The target is a DNA-binding protein from Neisseriaceae.

Target sequence: MDKMTQKLQFADQLKVTMQAKGYAPKASILEREFNLRYFGKPITLHAAGKWLRGEAIPHNDKVVKLAKWLEVQPANLVYGLDLRDEIDRLS

Starting antibody Fv, numbered sequentially along each chain: VH: QVQLVQSGAEVKKPGSSVKVSCKASGGSLSNYAVSWVRQAPGQGLEWMGGIIPIFGSTNYAQKFQGRVTITADESTSTAYMELSSLRSEDTAVYYCARLNFLPFNYDKSVWGQGTTVTVSS VL: QSVLTQPPSVSEAPRQRVTISCSGSSSNIGDNTVNWYQQLPGKAPKLLIYYNSMRPSGVSDRFSGSKSGTSASLAISGLQSEDEADYYCAARDSDVTFTVFGGGTQLTVL

The two are predicted to dock like this:
């Protein structure tokens, strides 16, 4: 799967998952909820917007945080991704 | 190849309900959103609502809120749409479709063959 | 009133090229991917283009899609009589949280 299709797939999965968990799939809500749970440098509204539009995929530590927040596996958000080693390293 | 096979045509009286089934053949509904879209004679496509079976969540267009119920039975790979308090304007072809979500595959949206519902006195 | 605006009809001669426009807003086409569906007379719609420009297996490369800003376009080259159909654009809308459709465009090959 090429990188553009991966980005668009990530965006679709993120929006669907947010909606299924009771969050409107909007950049302001994503920014607020992510930053409440992420101890690193806060993401901006602009960065959140890029994720939802399929213009960028976050780095793996942020994918893990999204997955934990939304109570899904990282592979449900990023096609073909296996982050088990990354999750173990961050724990 | 996945196919969506819908239940047969129905003729209904105003005020009654209709329940249309949509069975996946050659695949599963588990990892997809299933949408219901209708088309009145000579008109365009109108999204009614959908279900995401793995989350058990439904979403309905505001126009149909309160009259439509969408469910899924994962053991039979079948989705259902029930529309109550039928009116003549509900005369349409009703389609089920997997419109948007393939977490592990290329997006190959699949539509059912359509179910004609006629509401008349 | 459809949320996405398409011309009601377009026509063009065989072997020529036609484009079908789809105009929306930032909450739908701007922020979301666009799909295109072909509906042959008497048939269910069929996916033609997904993720703005991708073709499913089995769809001819005569069909192409693009998106710019809040607008999308379907192009069909080498027109054939079999292309006579209704064409619909669709996208999620982040404000109403469901799929919105264009009103459809009837293509005639003259």
């Amino acid at each position: 799967m090429d990188k553009m299709t991966q980005k668009l797939q990530f965006a679709d999965q993120l929006k669907v998952t947010m909606q299924a968990k009771g969050y409107a799939p909007k950049a302001s809500i994503l920014e607020r909820e992510f930053n409440l749970r992420y101890f690193g440098k806060p993401i901006t509204l602009h960065a959140a917007g890029k994720w939802l539009r399929g213009e960028a995929i976050p780095h793996n530590d942020k994918v893990v945080k999204l997955a934990k927040w939304l109570e899904v596996q990282p592979a449900n958000l990023v096609y073909g991704l296996d982050l088990r080693d990354e999750i173990d390293r961050l724990s | 190849q996945v196919q969506l096979v819908q239940s047969g045509a129905e003729v209904k009286k105003p005020g009654s309900s209709v329940k249309v089934s949509c069975k996946a053949s050659g695949g599963s509904l588990s990892n997809y959103a299933v949408s219901w879209v209708r088309q009145a004679p000579g008109q365009g496509l109108e999204w009614m609502g959908g279900i995401i079976p793995i989350f058990g969540s439904t979403n309905y267009a505001q126009k149909f809120q309160g009259r439509v119920t969408i469910t899924a039975d994962e053991s039979t790979s079948t989705a259902y749409m029930e529309l109550s308090s039928l009116r003549s304007e509900d005369t349409a072809v009703y389609y089920c479709a997997r419109l948007n979500f393939l977490p592990f595959n290329y997006d190959k949206s699949v539509w059912g063959q359509g179910t004609t519902v006629t509401v008349s006195s | 009133q459809s949320v996405l605006t398409q011309p009601p009809s377009v026509s063009e001669a065989p072997r020529q090229r036609v484009t079908i426009s789809c105009s929306g807003s930032s909450s739908n086409i701007g922020d979301n991917t666009v799909n295109w569906y072909q509906q042959l007379p008497g048939k269910a719609p069929k996916l033609l283009i997904y993720y703005n420009s991708m073709r499913p297996s089995g769809v001819s490369d005569r069909f192409s899609g693009s998106k710019s800003g809040t607008s999308a376009s379907l192009a069909i080259s080498g027109l054939q009589s079999e292309d006579e159909a209704d064409y619909y654009c669709a996208a999620r809308d982040s404000d109403v949280t469901f799929t919105v459709f264009g009103g459809g465009t009837q293509l005639t090959v003259l």

All structures and binding effects described here come from computational predictions of the complex, not from measurements.

What happens with light-chain N32S, which shortens a CDR-L1 asparagine that hydrogen-bonds to target K15? The replacement is predicted to impair binding, so the starting antibody remains the working design. The variant cannot be placed reliably on the target, but serine may be too short to keep the bond.

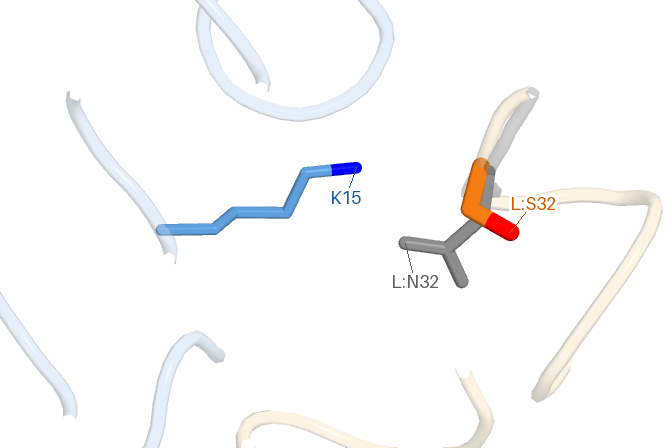
Light-chain N32S near target K15, overlaid on the earlier pose, with the old side chain gray, the new one orange and the target blue. In every panel, a dashed line is a polar contact in that particular model; the text counts only contacts that most of the models share.

Does heavy-chain I52V matter, given that this CDR-H2 isoleucine only grazes target V16 and A20? Predicted binding is about the same, and I52 stays. No dependable pose emerges for the valine variant, though trimming a marginal contact plausibly costs little.

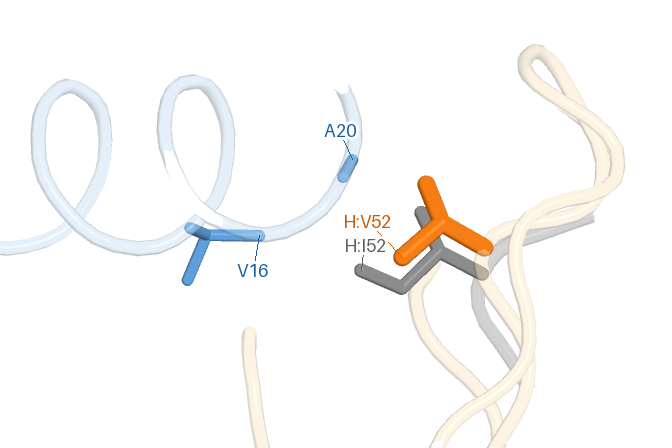
Heavy-chain I52V beside target V16 and A20.

What does heavy-chain L99R do at a CDR-H3 position where leucine has no consistent contact with the target? It is predicted to improve binding greatly and joins the working design. The arginine lightly touches target D12 and V16, while heavy-chain F104 loses its packing against target Y79. These faint contacts hardly explain so large a gain, but a long, positive side chain near the acidic D12 suggests electrostatic attraction.

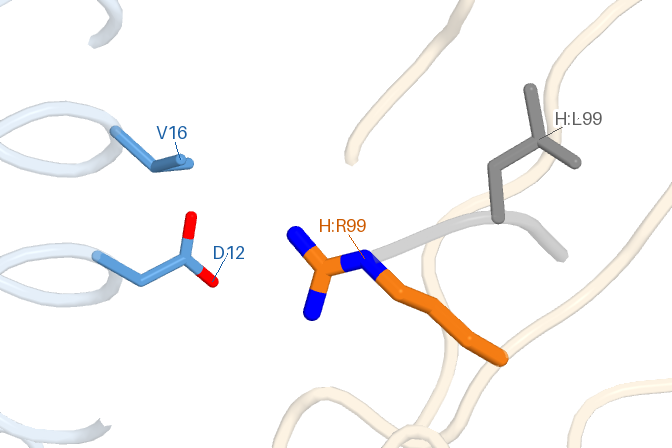
Heavy-chain L99R with target D12 and V16, the old binder overlaid on the new pose.

Can light-chain F98G remove a CDR-L3 ring that makes no regular contact with the target? The predicted complex is strongly destabilized, so F98 is kept. With no reliable pose, contacts offer no explanation. The ring may support the loop or the pairing of the antibody chains, whereas glycine would leave a gap and add flexibility.

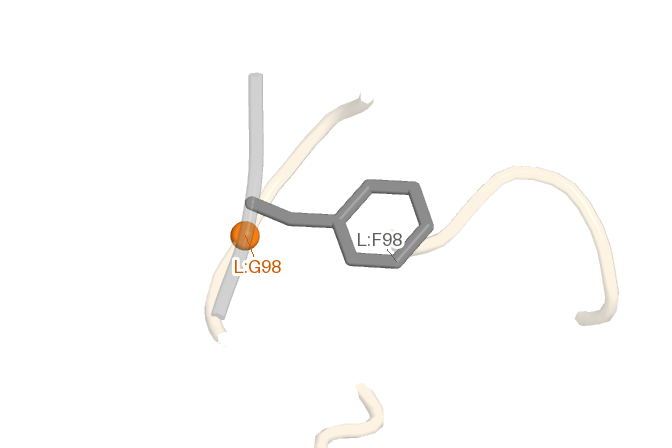
Light-chain F98G overlaid on the earlier pose, with no target residue near enough to draw.

How do heavy-chain F101Y and light-chain R92L fare together? In the working design, F101 rests against target V16, and R92 only brushes target V16 and Q19. The pair is predicted to improve binding, and both are carried forward. Y101 packs against target Q13 and V16, with a backbone hydrogen bond to Q13 and another hydrogen bond to target T17, while L92 lies against target K15. Elsewhere, heavy-chain F104 gains packing with target V78 and Y79, and light-chain S94 bonds to the backbone of target P25. Tyrosine's hydroxyl and leucine's fit against the hydrocarbon stem of lysine could each help, but this trial cannot separate them.

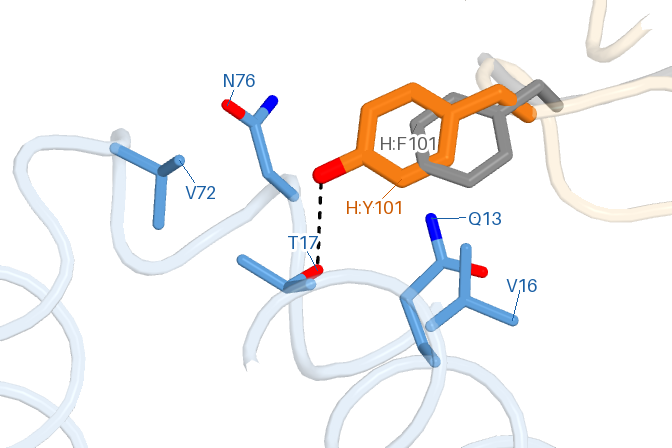
Heavy-chain F101Y among target Q13, V16, T17, V72 and N76.

What follows from heavy-chain S57P and Y101D, where S57 sits against target A20 and Y101 engages target Q13, V16 and T17? Binding is predicted to be severely impaired, and neither replacement is kept. The variant has no trustworthy pose. Aspartate gives up the aromatic surface and could put a charge beside V16, while proline may distort CDR-H2, so either could be responsible.

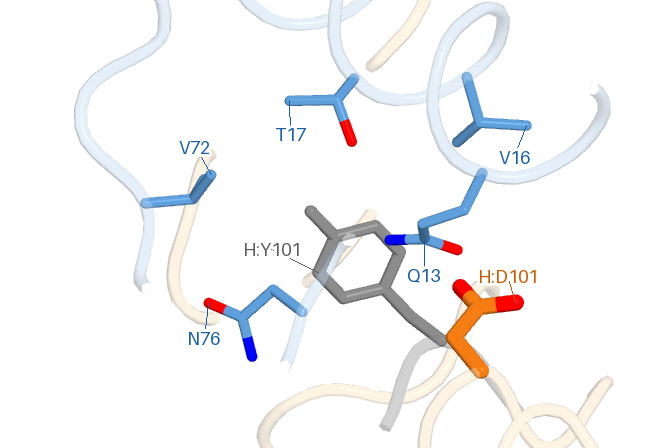
Heavy-chain Y101D with target Q13, V16, T17, V72 and N76.

What about heavy-chain F104Y, which adds a hydroxyl to a CDR-H3 ring packed against target Q13, V78 and Y79? This is predicted to destabilize the complex, and F104 remains. The tyrosine only skims target Q9 and Y79, and heavy-chain Y101 loses its packing with target Q13. Heavy-chain P103 gains contacts with target Q9 and Y79, as does light-chain Y51 with target T5, apparently without compensating. The hydroxyl may suit this largely nonpolar patch poorly and shift the loop.

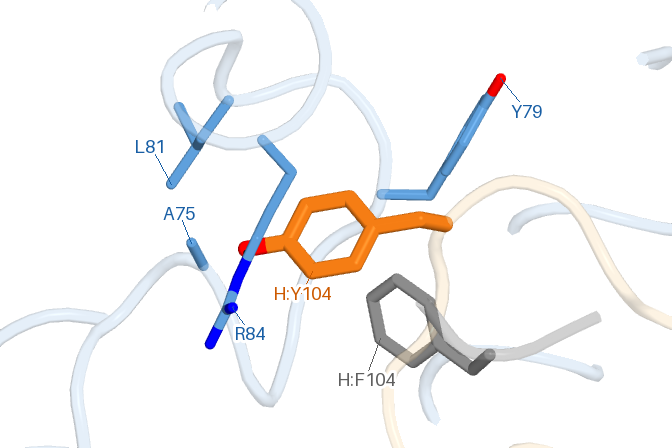
Heavy-chain F104Y near target A75, Y79, L81 and R84, the old binder overlaid on the new pose.

What comes of pairing heavy-chain Y106S with light-chain D95T? Y106 has no lasting target contact, whereas D95 forms a salt bridge with target K26. Together they are predicted to impair binding, leaving the working design unchanged. S106 also has no steady partner on the target, and T95 scarcely reaches K26. Losing the charge pair is a likely cause, although removing the tyrosine ring could also loosen CDR-H3.

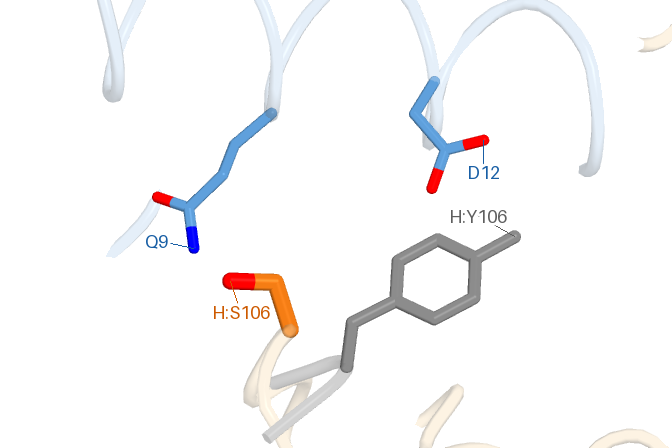
Heavy-chain Y106S with target Q9 and D12.

How does the complex respond to heavy-chain A33I and S57A? A33, in CDR-H1, makes no persistent target contact, and S57 lies against target A20. The combination is predicted to stabilize the complex, and both enter the working design. I33 now reaches target V16, and A57 keeps the A20 contact. Heavy-chain P103 gains packing with target Y79, while heavy-chain Y101 and F104 lose theirs with target Q13 and V78, respectively. Both replacements offer more nonpolar surface to a nonpolar stretch of helix, which probably helps, though neither can be credited alone.

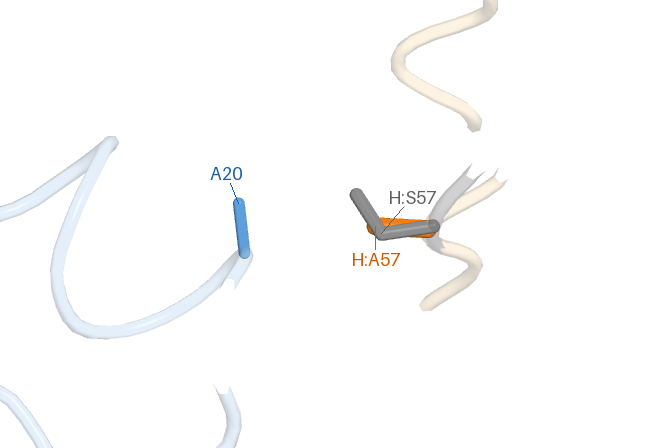
Heavy-chain S57A beside target A20.

Does heavy-chain Y106F change anything by taking the hydroxyl from a tyrosine that now just brushes target D12? It is predicted to leave binding essentially unchanged, so Y106 stays. The phenylalanine has no consistent target contact, and heavy-chain Y101 picks up packing with target N76. The hydroxyl appears to contribute little here.

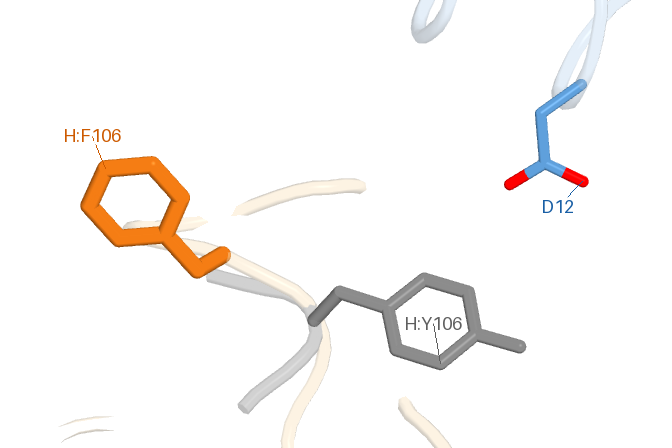
Heavy-chain Y106F near target D12.

What if heavy-chain I52M puts a longer side chain where isoleucine lightly touches target V16 and A20? The predicted stability is much the same, and I52 is retained. Methionine does pack against both residues, and heavy-chain Y101 gains contact with target N76. The cost of ordering a flexible side chain may offset the closer fit. Together with the valine trial, this suggests a position tolerant of several nonpolar shapes.

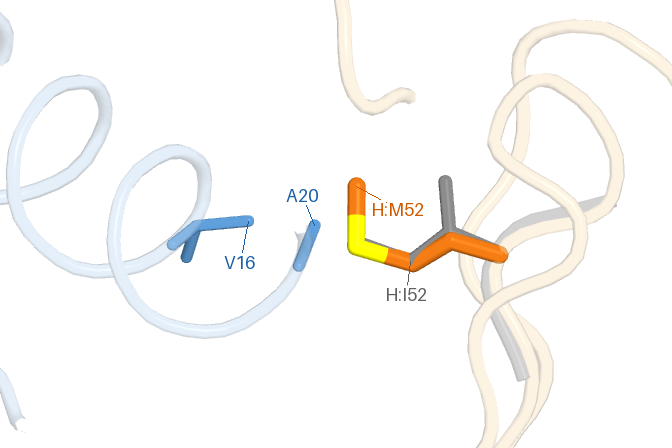
Heavy-chain I52M beside target V16 and A20.

What is the effect of enlarging two CDR-L1 neighbours with light-chain D31E and N32W? D31 rests against target R53, and N32 hydrogen-bonds to target K15. The pair is predicted to impair binding greatly and is dropped. E31 makes a backbone hydrogen bond to K15, and W32 spreads across target D12, K15, V16 and Q19. Light-chain T33 and M54 also gain contacts. However, heavy-chain R99 loses the salt bridge it makes with target D12 in the working design, heavy-chain I33 leaves target V16, and light-chain Y51 leaves target L8. The bulky tryptophan may be displacing interactions worth more than those it adds.

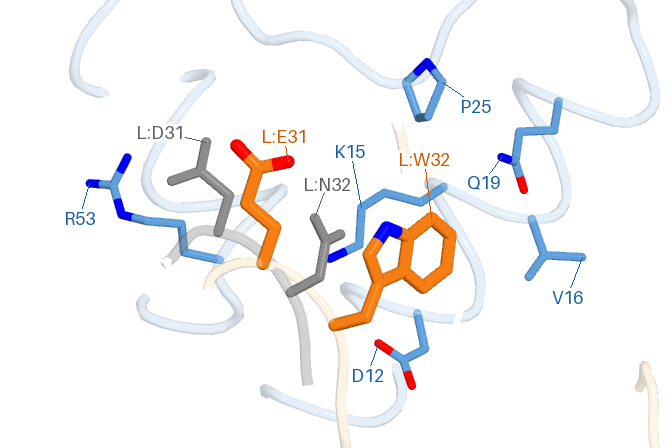
Light-chain N32W and D31E with target D12, K15, V16, Q19, P25 and R53.

How do heavy-chain Y101E and L102F work out in CDR-H3? Y101 bonds to target Q13 and T17 and packs against target V16, while L102 only grazes target Q13 and N76. A large destabilization of the complex is predicted, and neither is adopted. Each new side chain merely brushes Q13. As with aspartate, an acid at position 101 seems a poor substitute for a ring, though both trials include a second replacement.

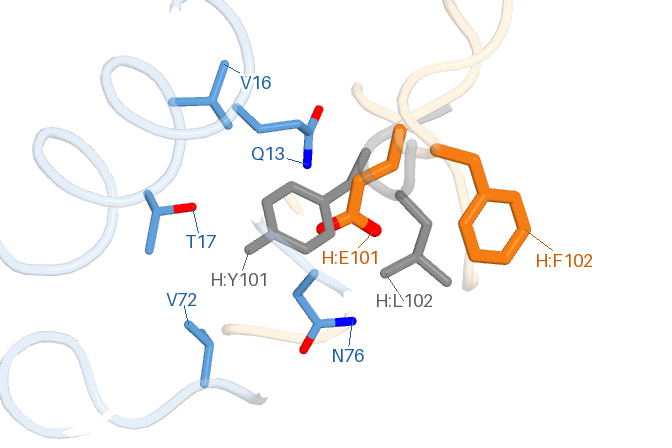
Heavy-chain Y101E and L102F among target Q13, V16, T17, V72 and N76.

What happens when heavy-chain Y101F accompanies light-chain T97P? Y101 contacts target Q13, V16 and T17, while T97 makes a backbone hydrogen bond to target Q19 and lies against target A24 and P25. Predicted binding holds about level, and the working design keeps Y101 and T97. Proline preserves the threonine's contacts, and phenylalanine loses only the bond to T17. The ring therefore seems more important than its hydroxyl, unless the two replacements offset each other.

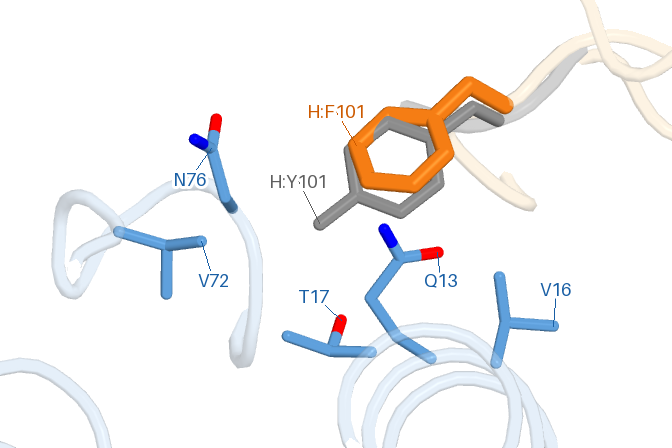
Heavy-chain Y101F with target Q13, V16, T17, V72 and N76.

What do heavy-chain R99M and light-chain Y51N do around target D12? R99 forms a salt bridge with it, and Y51, in CDR-L2, hydrogen-bonds to it while packing against target L8, Q9 and D12. The replacements are predicted to destabilize the complex sharply, so both are discarded. No reliable pose is available, but methionine cannot supply the charge and asparagine lacks the ring's reach, so the hold on D12 probably suffers from both sides.

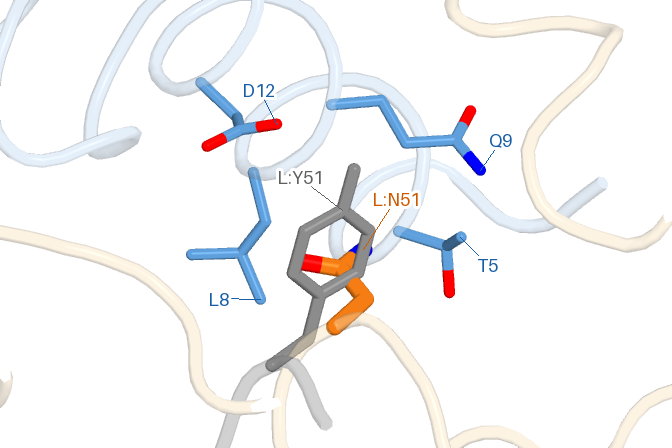
Light-chain Y51N near target T5, L8, Q9 and D12.

What results from restoring two starting residues with heavy-chain R99L and Y101F? R99 pairs with target D12, and Y101 engages target Q13, V16 and T17. The reversal is predicted to impair binding greatly and is not kept. L99 makes no sustained target contact, and F101 only skims D12. Light-chain Y51 loses its bond to D12 while gaining contact with target T5, and heavy-chain P103 loses packing with target Q13 and Y79. Because L99R alone gives a large predicted gain and Y101F is tolerated alongside light-chain T97P, losing arginine is the likelier cause.

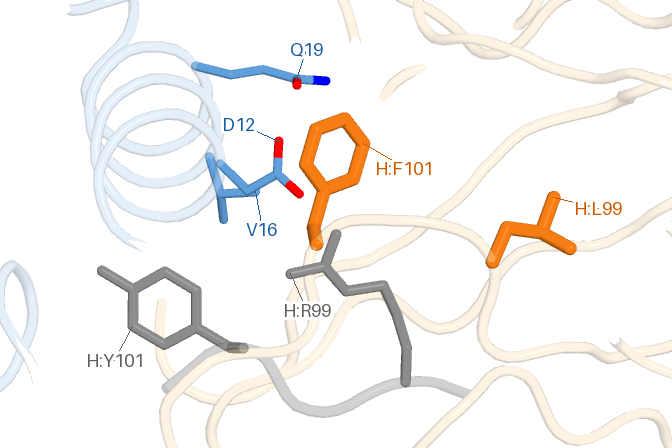
Heavy-chain Y101F and R99L with target D12, V16 and Q19, the old binder overlaid on the new pose.

The best design overall carries heavy-chain A33I, S57A, L99R and F101Y, plus light-chain R92L. It is predicted to bind far better than the starting antibody, and its interface is modelled with confidence.

Final sequence: VH: QVQLVQSGAEVKKPGSSVKVSCKASGGSLSNYIVSWVRQAPGQGLEWMGGIIPIFGATNYAQKFQGRVTITADESTSTAYMELSSLRSEDTAVYYCARRNYLPFNYDKSVWGQGTTVTVSS VL: QSVLTQPPSVSEAPRQRVTISCSGSSSNIGDNTVNWYQQLPGKAPKLLIYYNSMRPSGVSDRFSGSKSGTSASLAISGLQSEDEADYYCAALDSDVTFTVFGGGTQLTVL

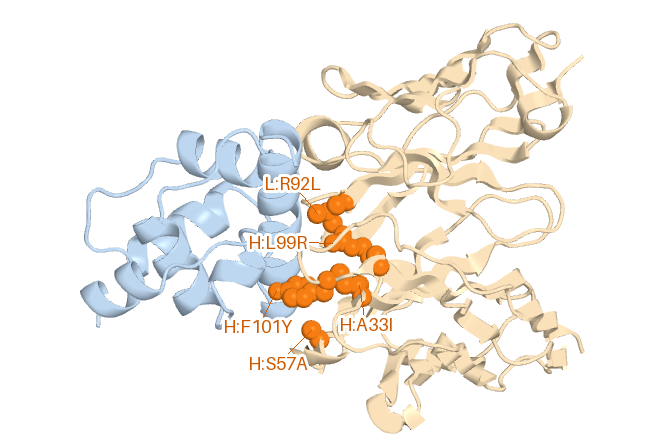
The whole final complex, with the target pale blue, the binder pale orange and side chains that differ from the start as orange spheres.

Against this target, the predictions most clearly favor arginine at heavy-chain 99 to pair with target D12, with light-chain Y51 supplying a ring and a hydrogen bond beside it. They also favor an aromatic residue at heavy-chain 101 and nonpolar side chains such as heavy-chain I33, F55 and A57 along the target helix bearing V16 and A20. Heavy-chain P103 extends the packing to target Q9, Q13, N76 and Y79, while heavy-chain 52 accepts isoleucine, valine or methionine.

On the light chain, the favored arrangement has compact, polar N32 and nonpolar L92 at target K15, acidic D95 opposite target K26, and S94 and T97 hydrogen-bonding to target P25 and Q19, respectively.

The predictions disfavor serine at light-chain 32, tyrosine at heavy-chain 104 and glycine in place of light-chain F98, even though that ring has no regular target contact. On the less direct evidence of paired replacements, they also argue against an acid at heavy-chain 101, great bulk at light-chain 32 and removing either salt bridge.